Q: The target is a DUF5085 domain-containing protein from Bacilli.

Target sequence: MKLKTRQFSLNNVIGFTATLNSKNDIFDQVSEMSTKFKEVLIQNGYYADTPIIFEYNPFEESNDITILSAVGNKINIVGENRSQFFYKERLDFTTDYFYRHYDQEETIPYNEIKKKIEEDKGIFLTIYHVLLDLDGDIVIDLYCEVDKL

Starting minibinder: GFDIEYDPDKNVYFVELKDKDGNTVKIWIFVDKDDDGNYKVLVFVLVFNDDGDIVIEDAQQYDKSVDEFDVDDAEDIIKDILKELGLN

Co-folded model of the target and the binder:
């Protein structure tokens, strides 16, 4: 397994927390919800044309995920957010634990990635997943957010 | 009654209304029937002030066990949301 160094950078990120029905077919569930979310954003004048992006920690028992979209322009939010929505002006980090999962690979090697992070004395925080269509193949890019003590 | 719009291609119910403070409330109710015959409901709520800033946003997700989801079910959901968010 080869992990790479990559920068993850999004500006004007809006997202909501959703619950998966099961940990099977995660990407189909996320795609369906993300499409609906992006349509709402577009109808309200936001540029929501990024790939499907979600945050998911596979090592938690919860089936909760956070579906993200970068909206291309600043959102003015002046009230209190509800627990299922969030907004960040900037989500930006560099990771040495980037992994590209191809559709031919049956499973994403989450345990192997976490083991490598821990061997390097890092603290695993979460994973940002970017779903891409490359020449008709679904590819999932994993950006692991890691805290170093 | 609410003036509920329905898009049969996307199976979404939409309403736009004013809350008690004059803010604009928009609610989308996306409905899909699962393989077991239950309805999966995903709701988005955005509330805008007169300047166009978002003052409330919410999302809700749940199952609904009815034989047929229709506009009366959407109306009940809208009423519950307005009460929960204190907008009525």
């Amino acid at each position: 397994m080869k992990l790479k160094t990559r920068q993850f950078s999004l500006n004007n990120v809006i997202g909501f927390t959703a619950t998966l029905n099961s940990k099977n077919d995660i990407f189909d569930q996320v795609s369906e919800m993300s499409t609906k979310f992006k349509e709402v954003l577009i109808q309200n004048g936001y540029y929501a044309d990024t790939p499907i992006i979600f945050e998911y920690n596979p090592f938690e028992e919860s089936n909760d995920i956070t579906i993200l979209s970068a909206v291309g322009n600043k959102i003015n939010i002046v009230g209190e957010n509800r627990s299922q929505f969030f907004y960040k002006e900037r989500l930006d980090f560099t990771t040495d634990y980037f992994y590209r999962h191809y559709d031919q690979e049956e499973t994403i090697p989450y345990n192997e990635i976490k083991k490598k992070i821990e061997e390097d004395k890092g603290i695993f925080l979460t994973i940002y997943h970017v779903l891409l269509d490359l020449d008709g193949d679904i590819v999932i890019d994993l950006y692991c957010e890691v805290d170093k003590l | 009654g609410f003036d509920i719009e329905y898009d049969p291609d996307k199976n979404v119910y939409f309403v736009e209304l004013k809350d008690k403070d004059g803010n604009t409330v928009k609610i989308w109710i996306f409905v899909d029937k699962d393989d077991d015959g239950n309805y999966k409901v995903l709701v988005f709520v955005l509330v805008f002030n007169d300047d166009g800033d978002i003052v409330i946003e919410d999302a809700q997700q749940y199952d609904k066990s009815v034989d047929e989801f229709d506009v009366d079910d959407a109306e009940d959901i809208i009423k519950d949301i307005l009460k929960e968010l204190g907008l009525n």

All structures and binding changes discussed here are computational predictions, not observations.

Leu46, on the binder's fourth strand, only grazes target Val40 and Asn44. Is the Leu46→Val variant affinity-enhancing, affinity-reducing or neutral?

A: Strongly affinity-reducing, by prediction. No reliable bound arrangement emerges, so there are no new contacts to explain the loss.

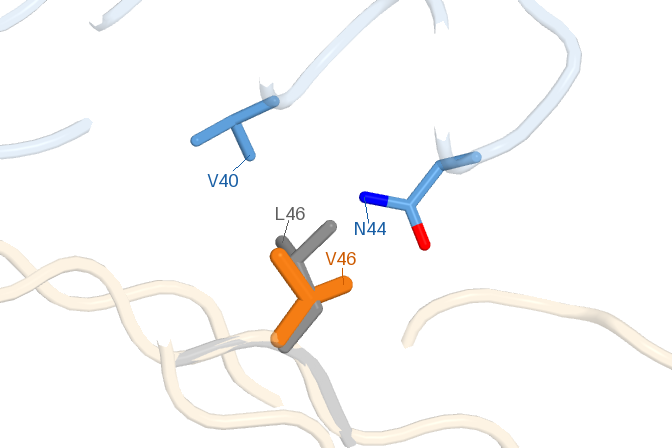
Leu46→Val beside target Val40 and Asn44, with the old side chain gray, the new one orange and target residues blue. Only one of the repeated predictions is pictured each time, with dashes for its possible hydrogen bonds; some don't hold up in repeat predictions, and the text doesn't count them.

Q: Binder Phe48, on the same strand, rests against target Asn44. Would Phe48→Glu bind any differently from the parent sequence?

A: Yes, it is predicted to bind more weakly. Glutamate hardly reaches Asn44, and packing on target Met33, Lys36 and Ile77 lessens elsewhere. A broad ring probably covers this surface better than a flexible, charged side chain.

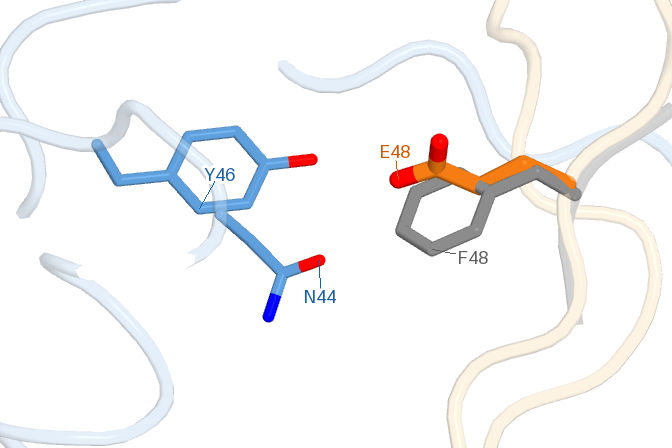
Phe48→Glu with target Asn44 and Tyr46.

Q: Also on the fourth strand, binder Leu42 touches target Met33 and Lys36. Does Leu42→Asp favour or disfavour binding?

A: It disfavours binding in the model. Aspartate forms a salt bridge with Lys36 but leaves Met33, and binder Gln61 loses its hydrogen bond to the target. The charge pair apparently cannot repay those losses.

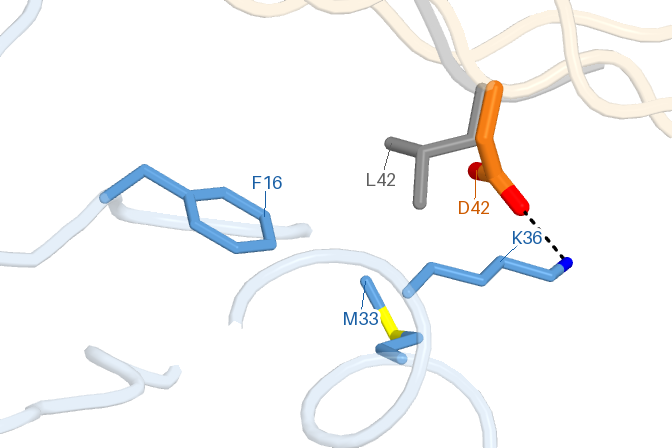
Leu42→Asp with target Phe16, Met33 and Lys36.

Q: Glu57, on the binder's fifth strand, lies against target Ile77, Asn81 and Phe85. After Glu57→Ile, is binding more or less avid?

A: More avid, the prediction suggests, and this variant becomes the parent sequence. Isoleucine packs against target Ile14 and Phe85. That nonpolar patch likely suits a hydrocarbon better than a carboxylate, which is costly to remove from water.

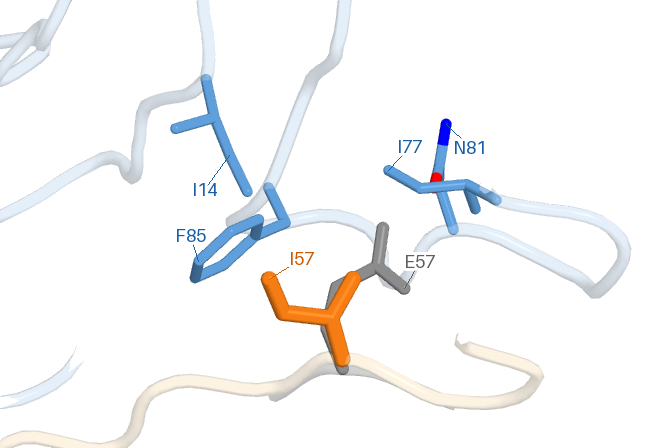
Glu57→Ile with target Ile14, Ile77, Asn81 and Phe85.

Q: Binder Phe44, on the fourth strand, contacts target Phe16 and the helix residues Lys36, Phe37 and Val40. How would you classify Phe44→Asn?

A: As sharply reducing predicted affinity. The model cannot place this variant on the target with confidence. A small polar amide is presumably a poor substitute for a ring in such a hydrophobic site.

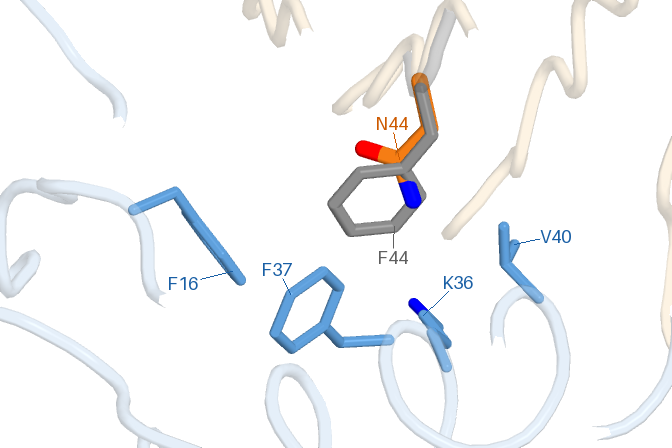
Phe44→Asn laid onto the earlier design's pose, with target Phe16, Lys36, Phe37 and Val40.

Q: Leu85, in the binder's helix, leans on Arg82 in a target loop. Would Leu85→Arg change binding?

A: Yes, weaker binding is expected. The mutation brings a positive charge close to Arg82, so repulsion is the likely cause.

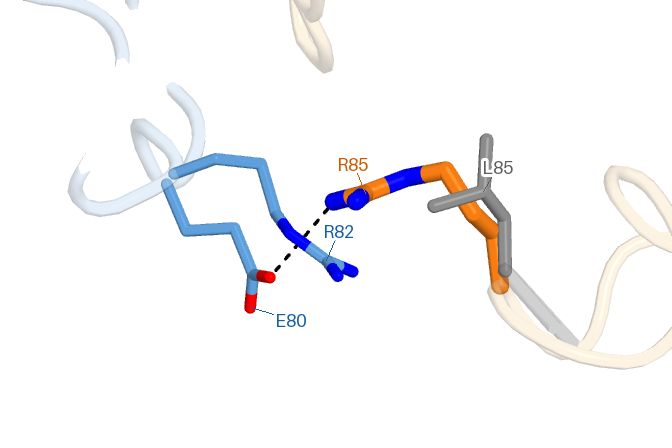
Leu85→Arg with target Glu80 and Arg82.

Q: Trp28, on the binder's third strand, covers target Val40 and Asn44 and hydrogen-bonds to Gln43. Is Trp28→Tyr favourable or unfavourable for binding?

A: Favourable, as modelled, so it joins Glu57→Ile in the parent sequence. Tyrosine keeps the Val40 contact and hydrogen-bonds to Asn44 instead of Gln43. Its smaller ring and hydroxyl may better match this partly polar stretch of the target helix.

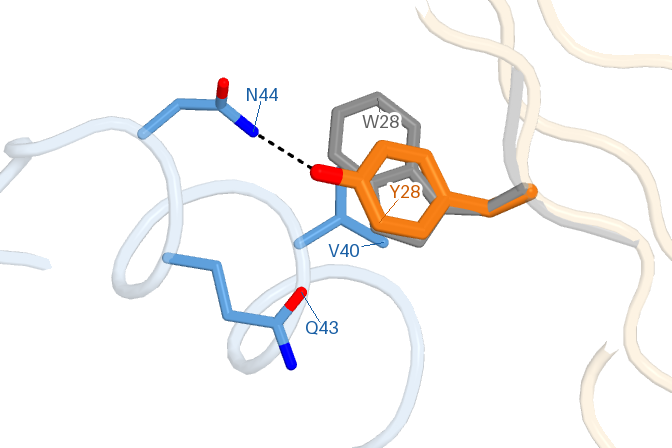
Trp28→Tyr with target Val40, Gln43 and Asn44.

Q: Binder Asp58, on the fifth strand, sits against target Arg82. Does the binder hold on more or less avidly after Asp58→Glu?

A: Less avidly, according to the prediction. Glutamate only brushes target Arg82, Gln84 and Phe85. Binder Leu46 also loses its packing on target Asn44, and binder Asp53 its hydrogen bond to target Asn76. With the charge unchanged, the extra length is probably responsible.

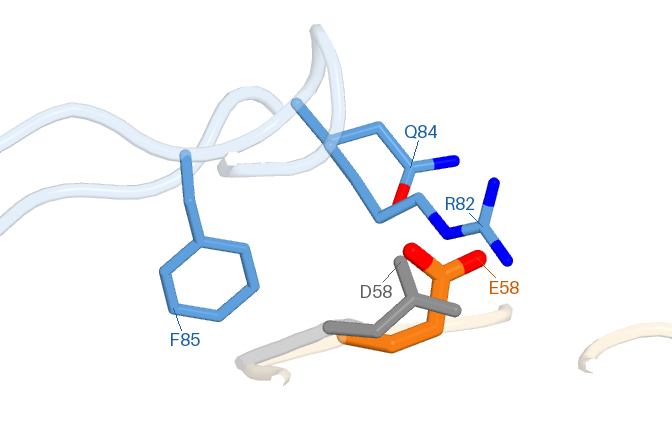
Asp58→Glu with target Arg82, Gln84 and Phe85.

Q: Return to binder Phe44, set among target Phe16, Lys36, Phe37 and Val40. Does Phe44→Ile enhance affinity, reduce it or leave it alone?

A: It reduces computed affinity. Isoleucine keeps the helix contacts but misses Phe16, and neighbouring packing shifts. Taken with the asparagine variant, this suggests that the site needs both a nonpolar side chain and the reach of the ring.

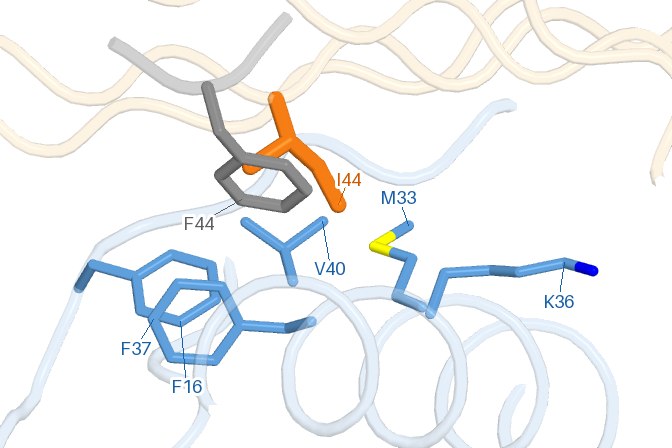
Phe44→Ile with target Phe16, Met33, Lys36, Phe37 and Val40.

Q: Would Leu85→Ile, where the binder's helix meets target Arg82, bind differently from the parent sequence?

A: No, predicted binding is essentially the same, and leucine stays. Isoleucine only skims Arg82, which suggests that close packing here matters less than avoiding a positive charge.

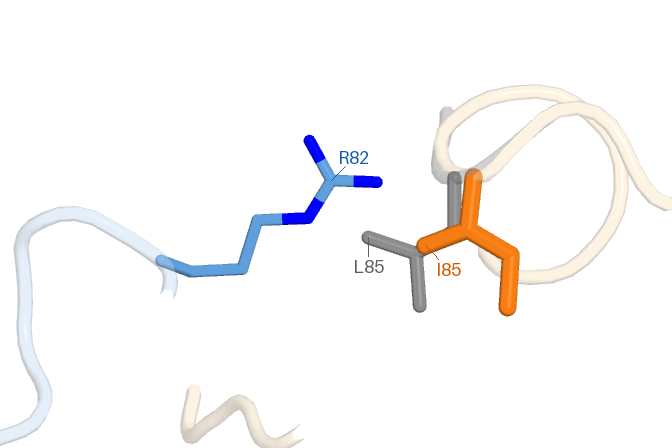
Leu85→Ile with target Arg82.

Q: Binder Ile54, on the fifth strand, touches target Ile75 and Ile77 and makes backbone hydrogen bonds with Asn76 and Val78. Does Ile54→Leu favour or disfavour binding?

A: It is predicted to disfavour it. Leucine retains the Ile75 contact but loses Ile77 and the backbone bonds. Isoleucine branches close to the backbone and favours an extended strand, which may help it pair with this target loop.

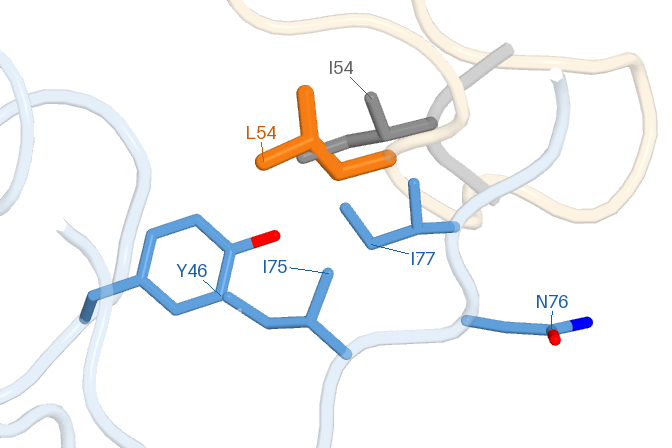
Ile54→Leu with target Tyr46, Ile75, Asn76 and Ile77.

Q: Next door, binder Val55 has only glancing contact with target Val78, Gly79 and Glu80. Is binding more or less avid after Val55→Ser?

A: Apparently neither; modelled binding is about the same, and valine is kept. Serine brushes the same residues, so this side chain probably contributes little.

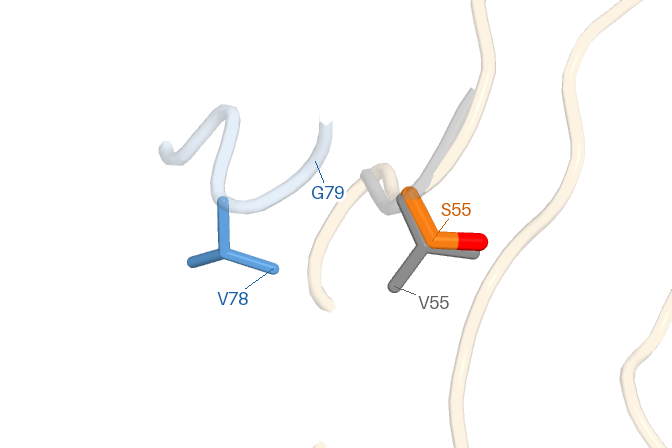
Val55→Ser with target Val78 and Gly79.

Q: Further along that strand, binder Gln61 hydrogen-bonds to the backbone of target Thr19. How does Gln61→Met classify?

A: As affinity-reducing in the model. Methionine gains packing on target Ala18 and Met33 but gives up the hydrogen bond, which appears to be worth more.

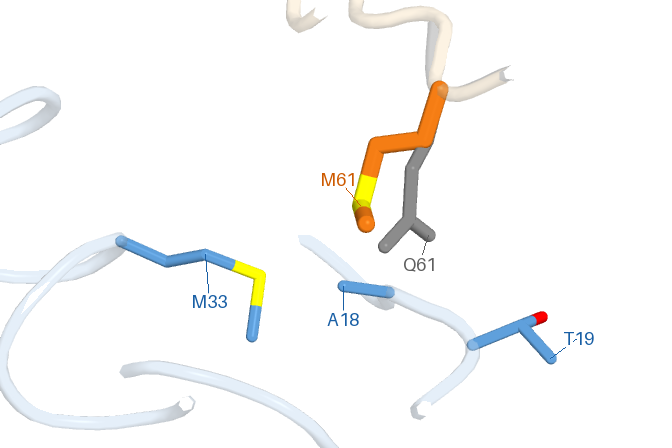
Gln61→Met with target Ala18, Thr19 and Met33.

Q: Phe30, on the binder's third strand, lies across target Lys36 and Val40. Would Phe30→Trp make any difference?

A: Yes, predicted binding is weaker. Tryptophan contacts target Lys36 and Glu39 and leaves Val40, while binder Ile57 loses target Ile14. The larger ring seems to fit less well over the nonpolar part of the helix.

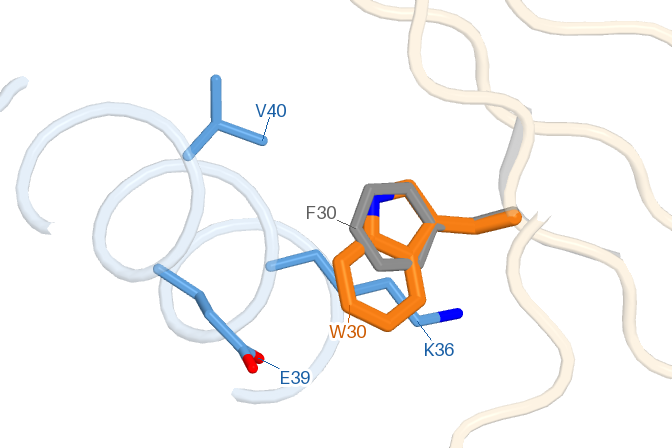
Phe30→Trp with target Lys36, Glu39 and Val40.

Q: In the current parent sequence, binder Leu46 packs against target Asn44. Does Leu46→Ala help or hinder binding?

A: It greatly hinders binding, by prediction. Alanine makes no lasting target contact, and binder Ile57 again loses target Ile14. Since valine also fares badly, leucine's length probably matters, either for reaching the helix or for supporting neighbouring side chains.

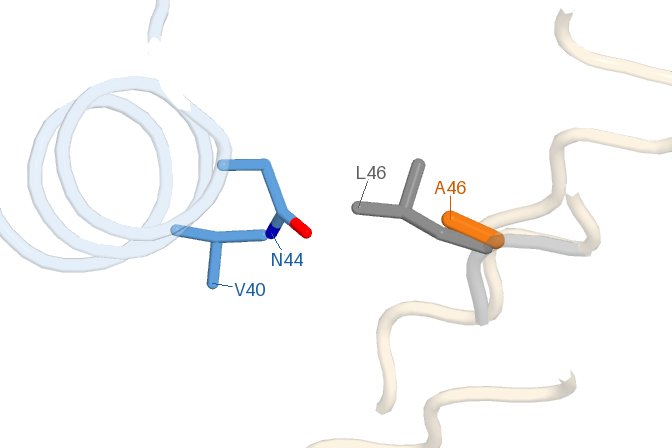
Leu46→Ala with target Val40 and Asn44.

Q: Back at binder Phe30, over target Lys36 and Val40, does Phe30→Leu make binding more or less avid?

A: Far less avid, the model suggests. Leucine touches only Lys36, and that lysine loses its salt bridge with binder Asp32 and its packing with binder Leu42 and Phe44. Both the larger and the smaller replacement lose Val40, so phenylalanine's particular shape seems important.

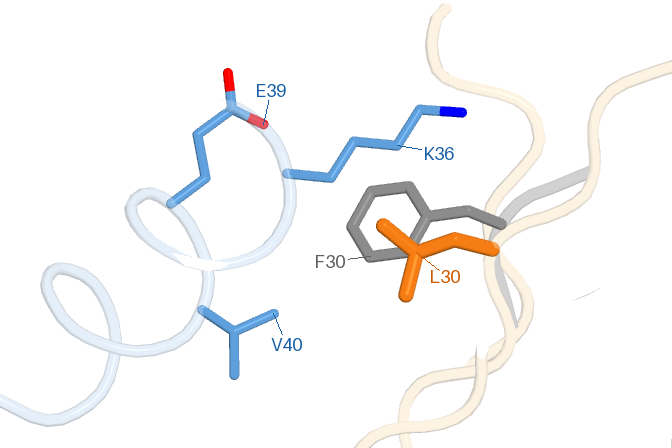
Phe30→Leu with target Lys36, Glu39 and Val40.

Q: Phe48→Pro replaces the binder ring that rests on target Asn44. Is it enhancing, reducing or neutral?

A: It greatly reduces predicted affinity. Proline has no stable target contact, binder Asp53 loses packing on target Asn76 and Val78, and binder Ile54 loses its backbone bond to Asn76. Besides removing the ring, as glutamate does, proline may distort the strand and its neighbour.

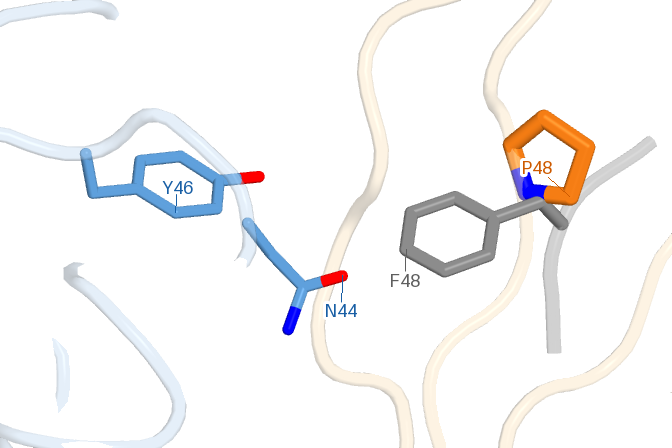
Phe48→Pro with target Asn44 and Tyr46.

Q: Binder Val41, on the fourth strand, makes no consistent contact with the target. Would Val41→Ala alter binding?

A: No, computed binding is essentially unchanged, and the parent sequence stands. Alanine does not engage the target either, which likely explains the tolerance.

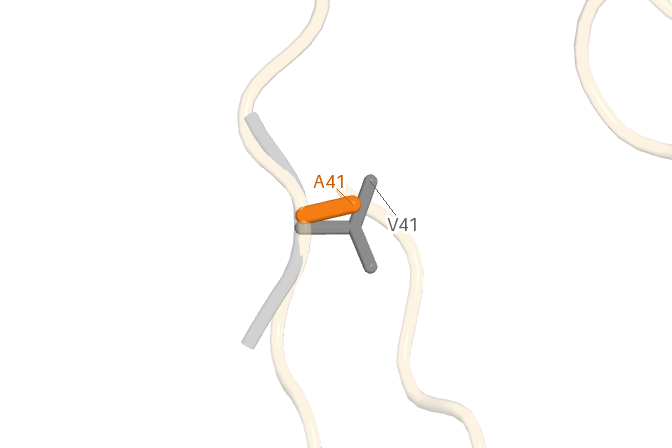
Val41→Ala, with no target residue near enough to be drawn.

Q: Ala59, on the binder's fifth strand, touches target Phe16 and Phe85. Does Ala59→Phe favour or disfavour binding?

A: It favours binding in the prediction and is carried forward. Phenylalanine keeps both aromatic partners and reaches target Ala18. Elsewhere, binder Ile54 gains packing on target Tyr46 and binder Gln61 on target Thr19, while binder Leu42 leaves target Lys36. The ring probably fills hydrophobic space that alanine leaves open.

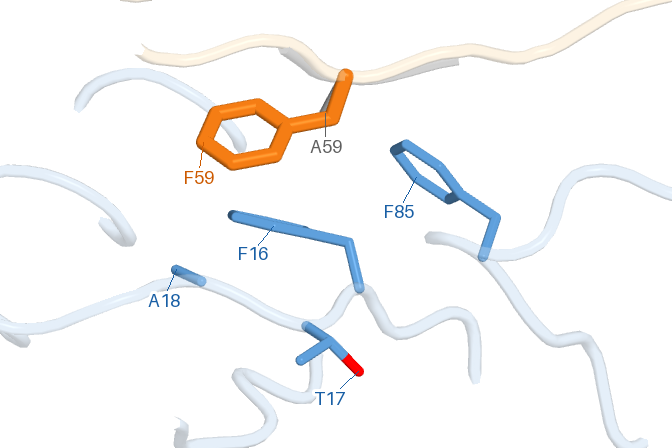
Ala59→Phe with target Phe16, Thr17, Ala18 and Phe85.

Q: Which design is best overall?

A: The one combining Trp28→Tyr, Glu57→Ile and Ala59→Phe. It is predicted to bind far better than the starting design, and its interface is modelled with confidence.

Final sequence: GFDIEYDPDKNVYFVELKDKDGNTVKIYIFVDKDDDGNYKVLVFVLVFNDDGDIVIIDFQQYDKSVDEFDVDDAEDIIKDILKELGLN

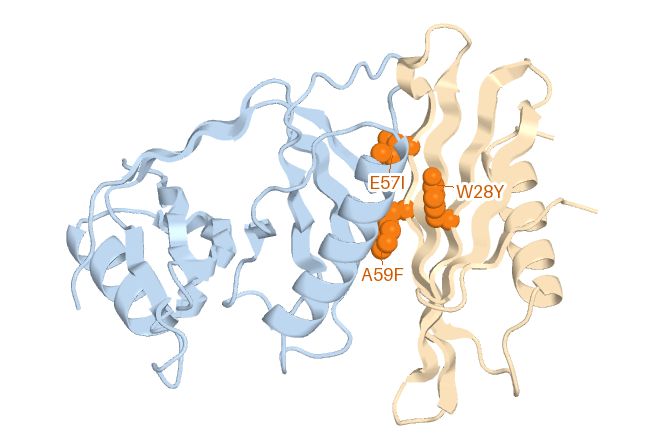
The whole final complex, with the target pale blue, the binder pale orange and the side chains that differ from the start as orange spheres.

Q: What does this target want from a binder?

A: The predictions favour hydrophobic cover for the target's strand residues Ile14, Phe16, Ala18 and Phe85, supplied by binder Ile57 and Phe59. Binder Phe44 links that patch to the target helix. Along the helix, they favour phenylalanine at binder position 30 against target Lys36 and Val40, with binder Tyr28 hydrogen-bonding to target Asn44 and binder Leu46 and Phe48 packing around it.

Polar contacts complete the modelled interface. Binder Ile54 pairs its backbone with target Asn76 and Val78, and binder Gln61 bonds to the backbone of target Thr19. Binder Lys10 and Asp32 form salt bridges with target Glu39 and Lys36 respectively, though no variant tests them directly.

The predictions argue against shortening binder Leu46, replacing the phenylalanines at 30, 44 and 48, putting aspartate at 42, trading the hydrogen bond at 61 for packing, or placing a positive charge near target Arg82. Even the conservative Ile54→Leu and Asp58→Glu cost predicted affinity. Binder positions 41, 55 and 85 accept alanine, serine and isoleucine respectively, but with no expected gain.